# Shaping a minibinder against HypA

The target is the hydrogenase maturation factor HypA from Actinomycetota, and the binder is an 84-residue minibinder.

Target sequence: MHEIGLCEPFVEAIERRAAGRRVTAVRMRIGVLHRVVEPSLEQAFALVSAGTVAEGAAVELVTVPARAACPACGWQDETAEPVALCPACGASGTELIGGDELVLESITVAENGTPGASGTPREEVSSDVSGDSR

Starting binder: SNLYRVEINVVIDPNGNIELTKSGPNPKEYLIDQEMFDIMFALARGEISADEFRRRIEARPYYRVVSVRRDKDGNVYITIIYEQ

In silico complex, binder last:
């Protein structure tokens, strides 16, 4: 249930990024505070993506940690939950930074209409691929 | 600077699969459209050169091709900056 609601905006973003092309894989960055586990996310994604260009895509979950920060003394550290008192100075009022991300990091698309005999016949990119900017 | 800037990283494997990664604050999802995918596939198939790829991508406002390279295994790596 929870993961289904998370997947709806991801599938919408995938569809916009794919521009009508079939999607074979996606990578999602999800903050730790959403408490998502990969098997549940995969099941929810399969349900929500049915009938879309993302149907059947492999899902990779990258869990993003939160940080706790103390505005009184500048202490910071990684956390998966709120920190009530600063361990460095004892002040109340520590803040959580991050851990609530819902970011579509990457999609992988395949070329539509690549029918072939055995194998995947496709013209190789030749040695003329180079850029001089950057 | 106050410019809106998104880095679009494209990896095309030897089988023609394209992995798109976007980075930057609040990246717009629709920065790659169907025409741009067609140009990327044409590059991957060897139908256009890297110079022609750059010219066609950079004809679009705010797009700049930083690099196009090919490794020894046949993967193509493209970095595009969208900066408005």

The site on HypA combines a strand, running from Leu104 to Ala110, with the end of a helix and the loop after it. Target Arg16, Arg17, Arg21 and Arg27 give the area plenty of positive charge. The binder lays its second strand along the target strand, pairing through backbone hydrogen bonds, while its first helix reaches target Arg21 and Glu111.

All structures and outcomes here are model predictions, and experiments could show otherwise. Each design is built from and compared with the parent sequence, meaning the best one so far. Replacements carry forward only when the design improves on it.

## 1. Thr21 to Trp

Binder Thr21, on the pairing strand, only grazes target Glu105 and Ser106. Grafting Trp onto the parent sequence here is predicted to loosen its grip greatly. No reliable pose emerges, perhaps because the bulky indole cannot fit beside the paired strands.

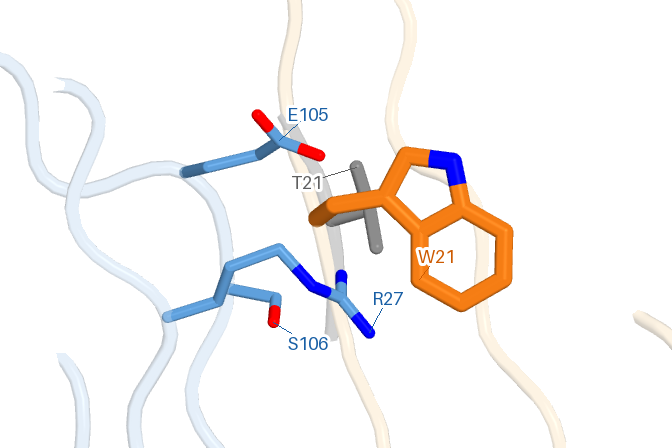
Thr21 to Trp, with the old side chain in gray, the new one in orange, and target Arg27, Glu105 and Ser106 in blue. Each close-up shows one of several predicted models, with close polar atoms joined by dashes; a bond that most other predictions lack is treated as absent in the text.

## 2. Gly16 to Tyr

Binder Gly16, early in the same strand, brushes target Val109 and Glu111. For the Tyr variant, predicted binding is far worse, and the pose is uncertain. This spot may need glycine's small size or its unusual backbone freedom.

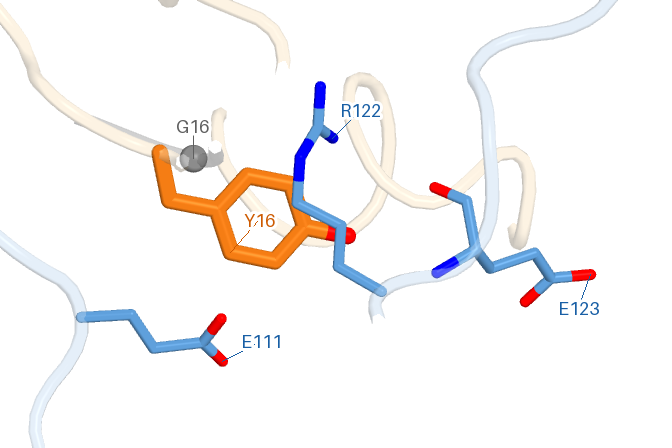
Gly16 to Tyr, overlaid beside target Glu111, Arg122 and Glu123.

## 3. Pro14 to Trp and Gln34 to Ile

In the binder, loop residue Pro14 has no lasting target contact, while helical Gln34 skims target Ala19 and Arg21. The variant is expected to bind far worse and cannot be placed reliably. Losing either a rigid loop residue or a polar group near the arginine could be responsible.

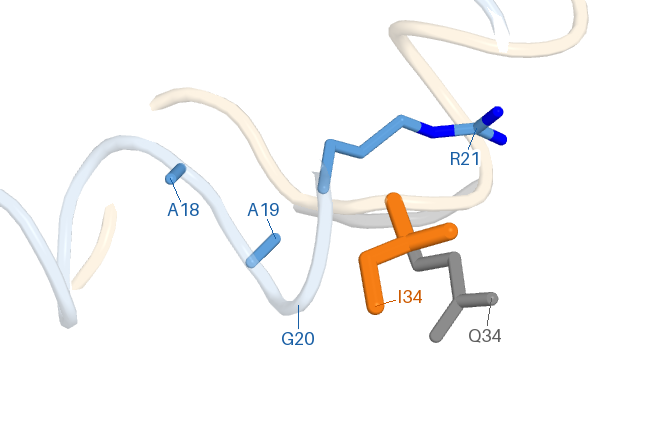
Gln34 to Ile, overlaid beside target Ala18, Ala19, Gly20 and Arg21.

## 4. Phe37 to Ile and Leu43 to Asp

On the binder helix, Phe37 rests against target Ala18, Ala19, Arg21 and Val109, whereas Leu43 makes no consistent contact. With Ile and Asp installed, the design is predicted to be a far inferior binder, with no dependable pose. Ile may underfill the ring's space, or the charged Asp may unsettle the fold.

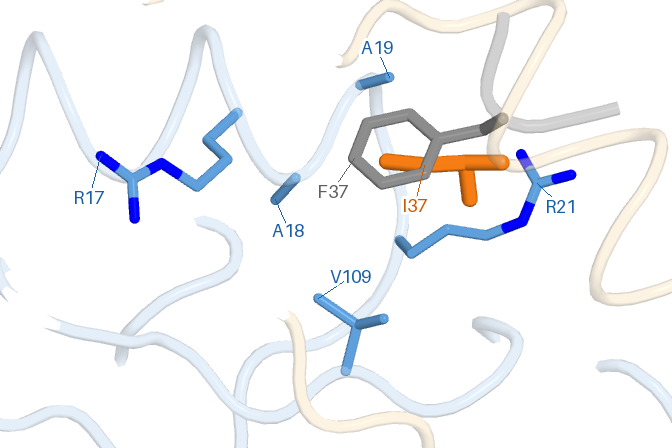
Phe37 to Ile, with target Ala18, Ala19, Arg21 and Val109.

## 5. Arg69 to Ile

Binder Arg69 sits on the third strand without a stable target contact. The predicted effect of Ile, judged against the parent sequence, is a reduction in binding. The pose becomes uncertain, and the contacts do not explain why.

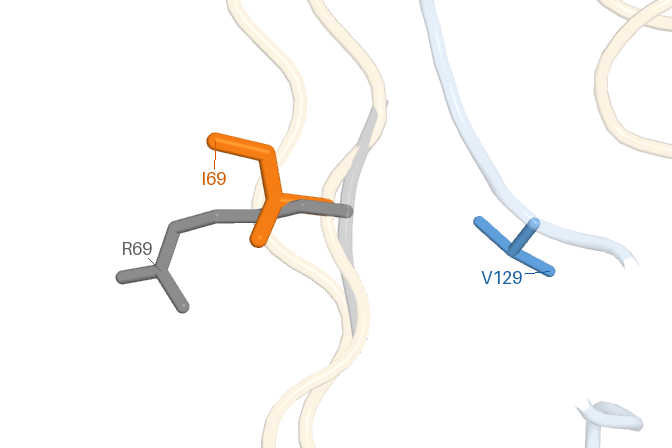
Arg69 to Ile, overlaid near target Val129.

## 6. Glu19 to His and Phe37 to Pro

Binder Glu19, on the pairing strand, forms a salt bridge with target Arg27 and a hydrogen bond with target Ser106. Binder Phe37 covers the patch around target Val109. If the binder takes on both replacements, its engagement is expected to be severely impaired. No clear pose results. His lacks the negative charge, and Pro removes the aromatic ring and tends to break helices, so either could do the damage.

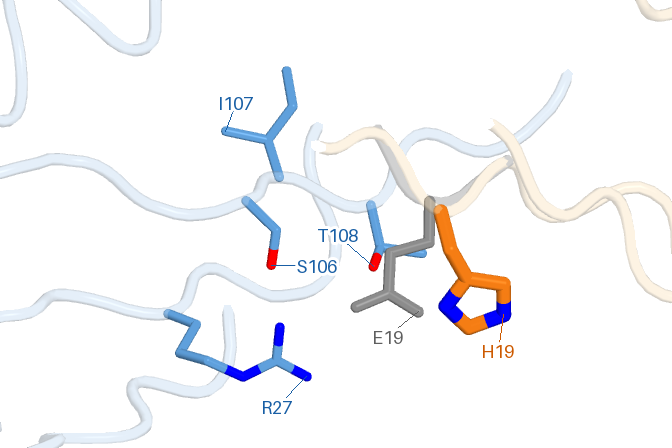
Glu19 to His, overlaid beside target Arg27, Ser106, Ile107 and Thr108.

## 7. Tyr30 to Pro

Tyr30 lies in a binder loop and just reaches target Arg16. Putting Pro here improves the predicted grip, and this design becomes the parent sequence.

Pro30 touches that arginine just as lightly, but the pose shifts and binder Leu20 now meets target Arg17. Proline restricts the backbone, so the benefit may come from shaping the loop.

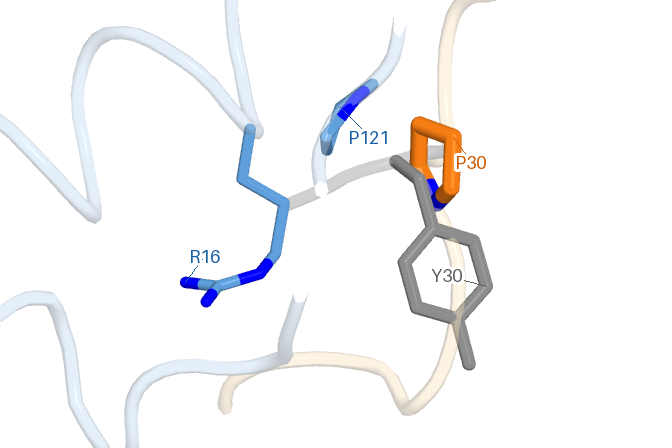
Tyr30 to Pro, with target Arg16 and Pro121.

## 8. Asp38 to Glu

Asp38, on the binder helix, forms a salt bridge with target Arg21. For the Glu variant, the modelled interface binds about the same, so Asp stays. Glu keeps the bridge, suggesting that the flexible arginine accommodates an acid of either length.

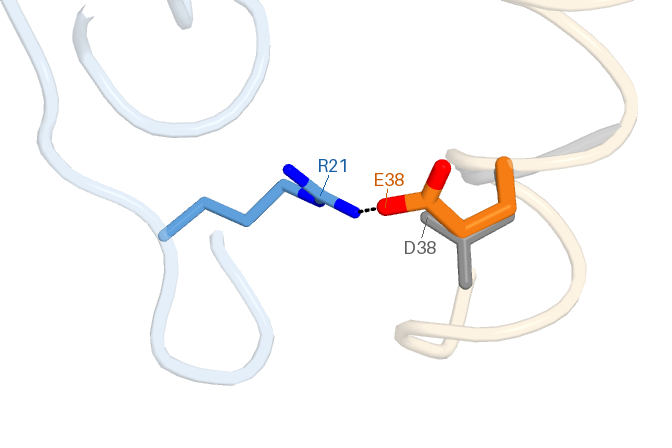
Asp38 to Glu, with target Arg21.

## 9. Asn26 to Ile and Ile32 to Trp

Both are binder loop residues: Asn26 lies against target Glu124, and Ile32 grazes target Arg17 and Ala19. The variant is predicted to bind far worse, with no trustworthy pose. Added hydrophobic bulk may distort the loop, though neither replacement can be singled out.

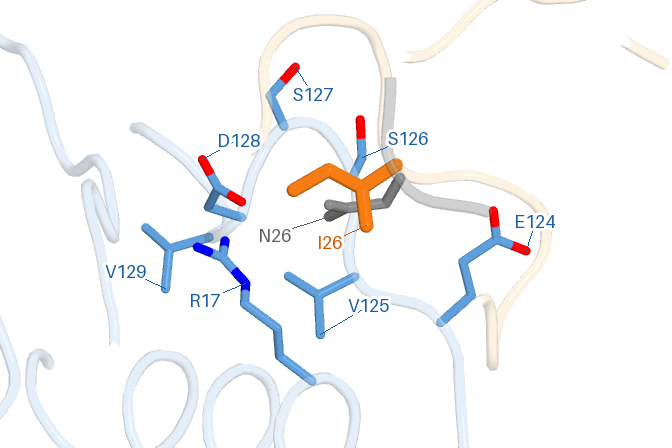
Asn26 to Ile, overlaid near target Arg17 and Glu124 through Val129.

## 10. Pro27 to Thr and Asp38 to Asn

Binder Pro27, in the loop, has no persistent target contact, while Asp38 pairs with target Arg21. With Thr and Asn installed, the design is expected to prove a far inferior binder, and its placement is unclear. Unlike Glu, neutral Asn cannot keep the salt bridge, but a floppier loop could also contribute.

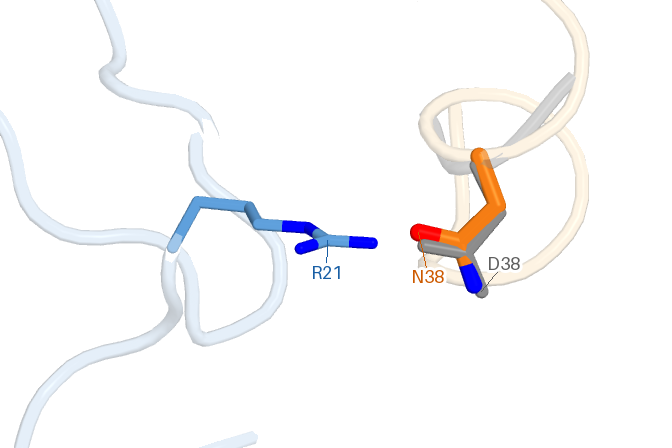
Asp38 to Asn, overlaid beside target Arg21.

## 11. Thr21 to Asn

In the current parent sequence, binder Thr21 sits against target Glu105. The computed effect of Asn is a reduction in binding.

The pose moves, and Asn21 only skims target Glu105 and Ser106. Threonine's branched side chain suits strands, and losing it may help explain why both Asn and Trp fare poorly.

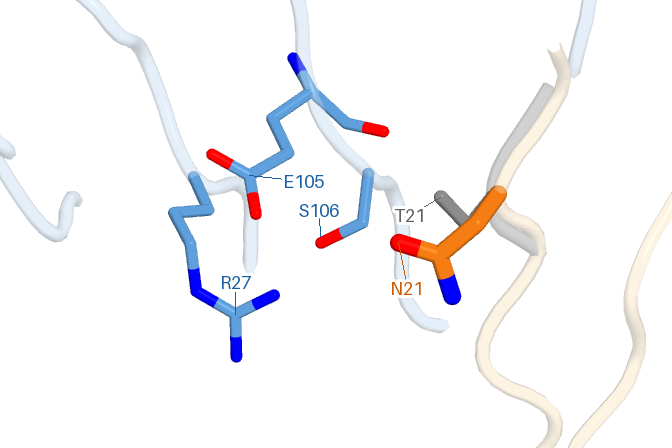
Thr21 to Asn, with target Arg27, Glu105 and Ser106.

## 12. Thr21 to Tyr and Asn26 to Val

Binder Thr21 and Asn26 lean on target Glu105 and Glu124, respectively. If the binder takes on Tyr and Val, its predicted engagement is badly impaired, leaving no reliable pose. This fits a preference for compact Thr on the strand, although a hydrophobic residue at 26 may share the blame.

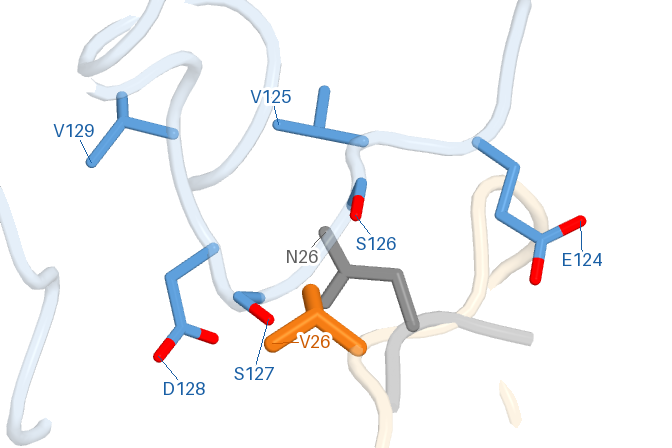
Asn26 to Val, overlaid near target Glu124 through Val129.

## 13. Leu20 to Asp and Pro27 to Lys

Binder Leu20 nestles against target Arg17 and Ile107 and shares a backbone hydrogen bond with the latter. Binder Pro27 has no regular target partner. Grafting in Asp and Lys sharply loosens the predicted grip, and the pose is unresolved. Asp would put a charge against a hydrophobic side chain, while Lys may be unwelcome near the target's arginines.

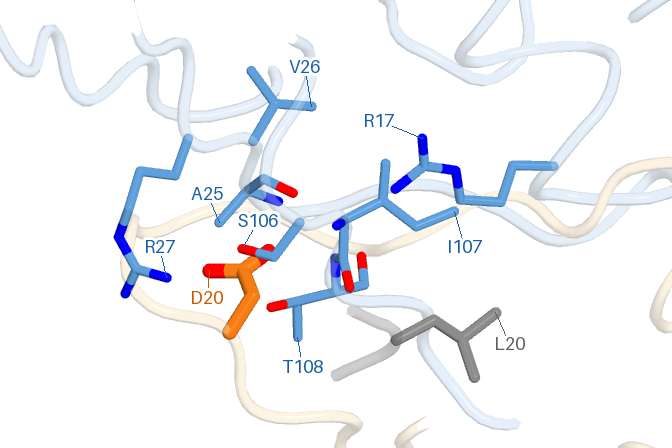
Leu20 to Asp, overlaid among target Arg17, Val26, Arg27 and Ile107.

## 14. Lys22 to Tyr

Binder Lys22, on the pairing strand, presses against target Arg17, bringing two positive charges close together. For the Tyr variant, the interface is predicted to bind far better, making this the new parent sequence.

Tyr22 keeps the contact with the arginine and, in a shifted pose, gains a backbone hydrogen bond with target Glu105. Binder Leu20 loses its packing against target Arg17. The likely benefits are relief from repulsion, an aromatic surface for the arginine and longer strand pairing.

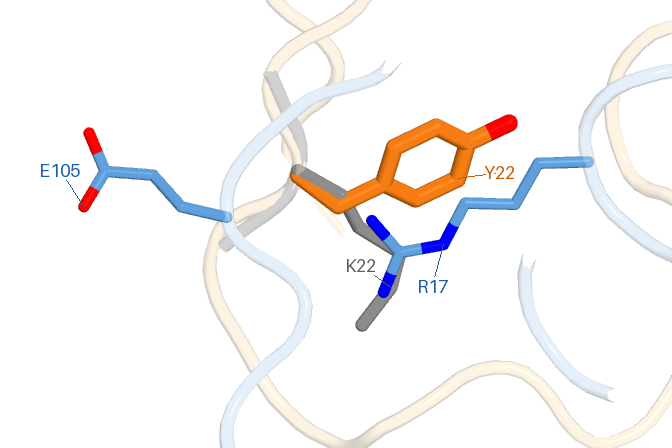
Lys22 to Tyr, with target Arg17 and Glu105.

## 15. Ile32 to Gln and Arg69 to Trp

Binder Ile32 lightly touches target Arg17 and Ala19, and Arg69 now brushes target Val129. The variant is expected to bind worse.

Gln32 hydrogen-bonds to the backbone of target Arg17, while Trp69 finds no steady partner. As the pose shifts, binder Pro30 settles against target Arg16, but binder Pro27 loses a backbone hydrogen bond to that residue and Thr21 loses its packing against target Glu105. These losses may outweigh the gains.

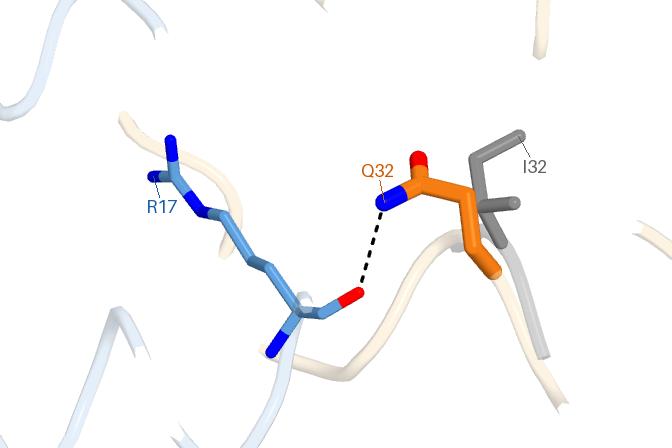
Ile32 to Gln, with target Arg17.

## 16. Asn17 to Thr and Tyr22 to Gly

On the binder strand, Asn17 grazes target Thr108, Val109 and Ala110, while Tyr22 engages target Arg17 and Glu105. With Thr and Gly installed, the design is modelled as a far inferior binder.

The pose shifts, Thr17 remains marginal, and Thr21 gains contact with target Ser106. Gly22 keeps the backbone bond but offers the arginine no side chain. This suggests that the ring does more than replace a positive charge, though Thr17 could also matter.

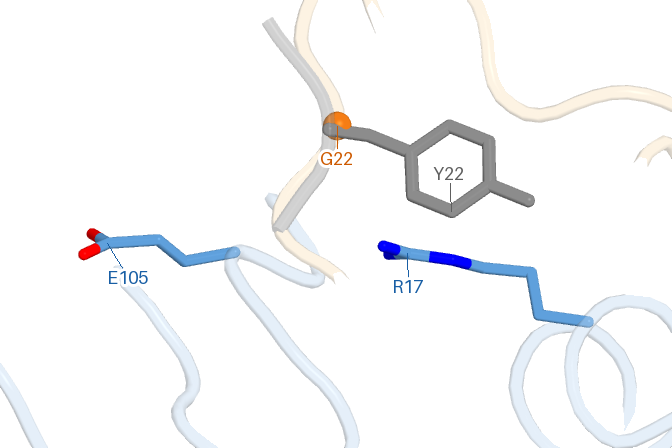
Tyr22 to Gly, with target Arg17 and Glu105.

## 17. Ile18 to Ala and Asn26 to Glu

Binder Ile18 meets target Val109 through both packing and a backbone hydrogen bond, and Asn26 now just reaches target Arg17. The predicted effect of the pair is an improvement in binding, and both enter the parent sequence.

Ala18 on the binder keeps only the backbone bond. Glu26 rests on target Ala13 and forms a salt bridge with target Arg17, and the adjusted pose packs binder Arg45 against target Glu111. The new charge pair is a plausible reason, but neither replacement is tested alone.

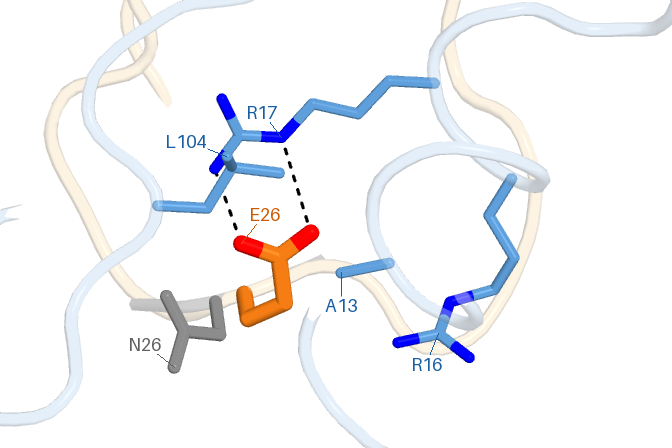
Asn26 to Glu, with target Ala13, Arg16, Arg17 and Leu104.

## 18. Leu20 to Met and Phe41 to Tyr

Binder Leu20 pairs with and rests against target Ile107, while helical Phe41 covers target Arg21 and Glu111. If the binder takes on Met and Tyr, its engagement is expected to be roughly preserved, so neither is kept.

The pose shifts, with Tyr41 holding the same partners. Met20 retains the backbone bond but not the packing, and binder Arg45 no longer packs against target Glu111. These conservative replacements appear tolerable together.

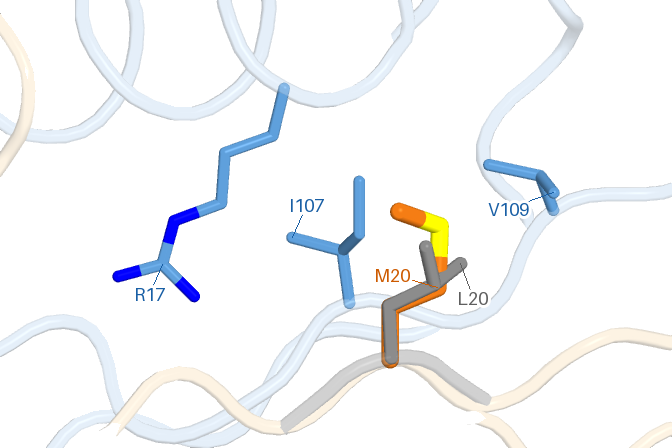
Leu20 to Met, with target Arg17, Ile107 and Val109.

## 19. Asp33 to Val

Asp33, in the binder loop, makes glancing contact with target Ala19. Grafting in Val leaves the predicted grip essentially unchanged, and Asp stays. Val33 is equally peripheral, which may explain the tolerance, although a shift in pose costs binder Phe37 its contact with target Ala18.

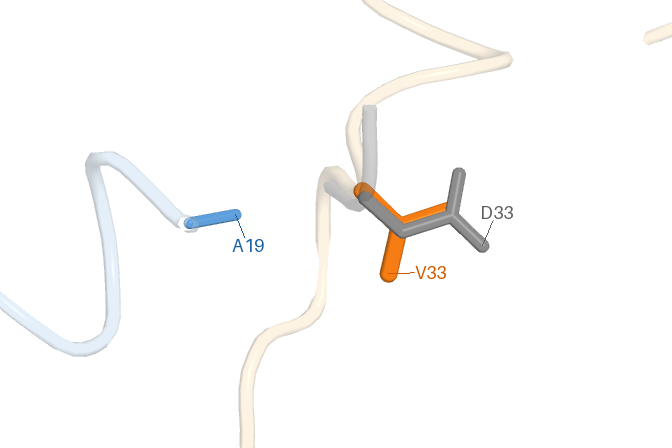
Asp33 to Val, with target Ala19.

## What HypA wants from a binder

The best overall is design 17, which carries Ile18 to Ala, Lys22 to Tyr, Asn26 to Glu and Tyr30 to Pro. It is predicted to bind far better than the starting sequence, with a confidently modelled interface.

Final binder: SNLYRVEINVVIDPNGNAELTYSGPEPKEPLIDQEMFDIMFALARGEISADEFRRRIEARPYYRVVSVRRDKDGNVYITIIYEQ

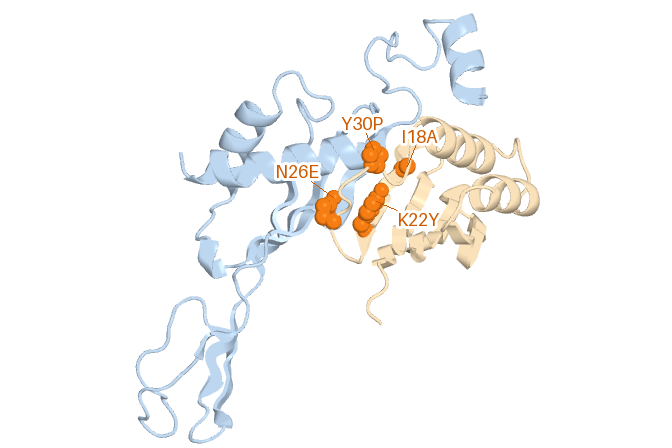
The final complex, with the target in pale blue, the binder in pale orange and side chains that differ from the start as orange spheres.

The predictions favor an extended strand pairing, in which binder Gly16, Ala18, Leu20 and Tyr22 bond to the backbones of target Glu111, Val109, Ile107 and Glu105, respectively. Along the binder strand, they favor Gly at 16, Thr at 21 and an aromatic ring at 22 against target Arg17. Position 20 appears to suit Leu or Met, and 18 can be small.

They also favor meeting the target's charges with opposite ones. Binder Glu19, Glu26 and Asp38 pair with target Arg27, Arg17 and Arg21, and binder Arg45 with target Glu111. Either acid serves at 38. On the binder helix, Gln34 hydrogen-bonds to the target loop and aromatic rings at 37 and 41 lie against target Arg21, while Pro at 30 seems to help by shaping the preceding loop.

The predictions argue against bulky rings at binder positions 16 and 21, a positive charge at 22 and, for unclear reasons, replacing Arg69. Paired replacements add more tentative warnings against Gly at 22, Asp at 20, hydrophobic residues at 26, and losing Phe37 or the acids at 19 and 38.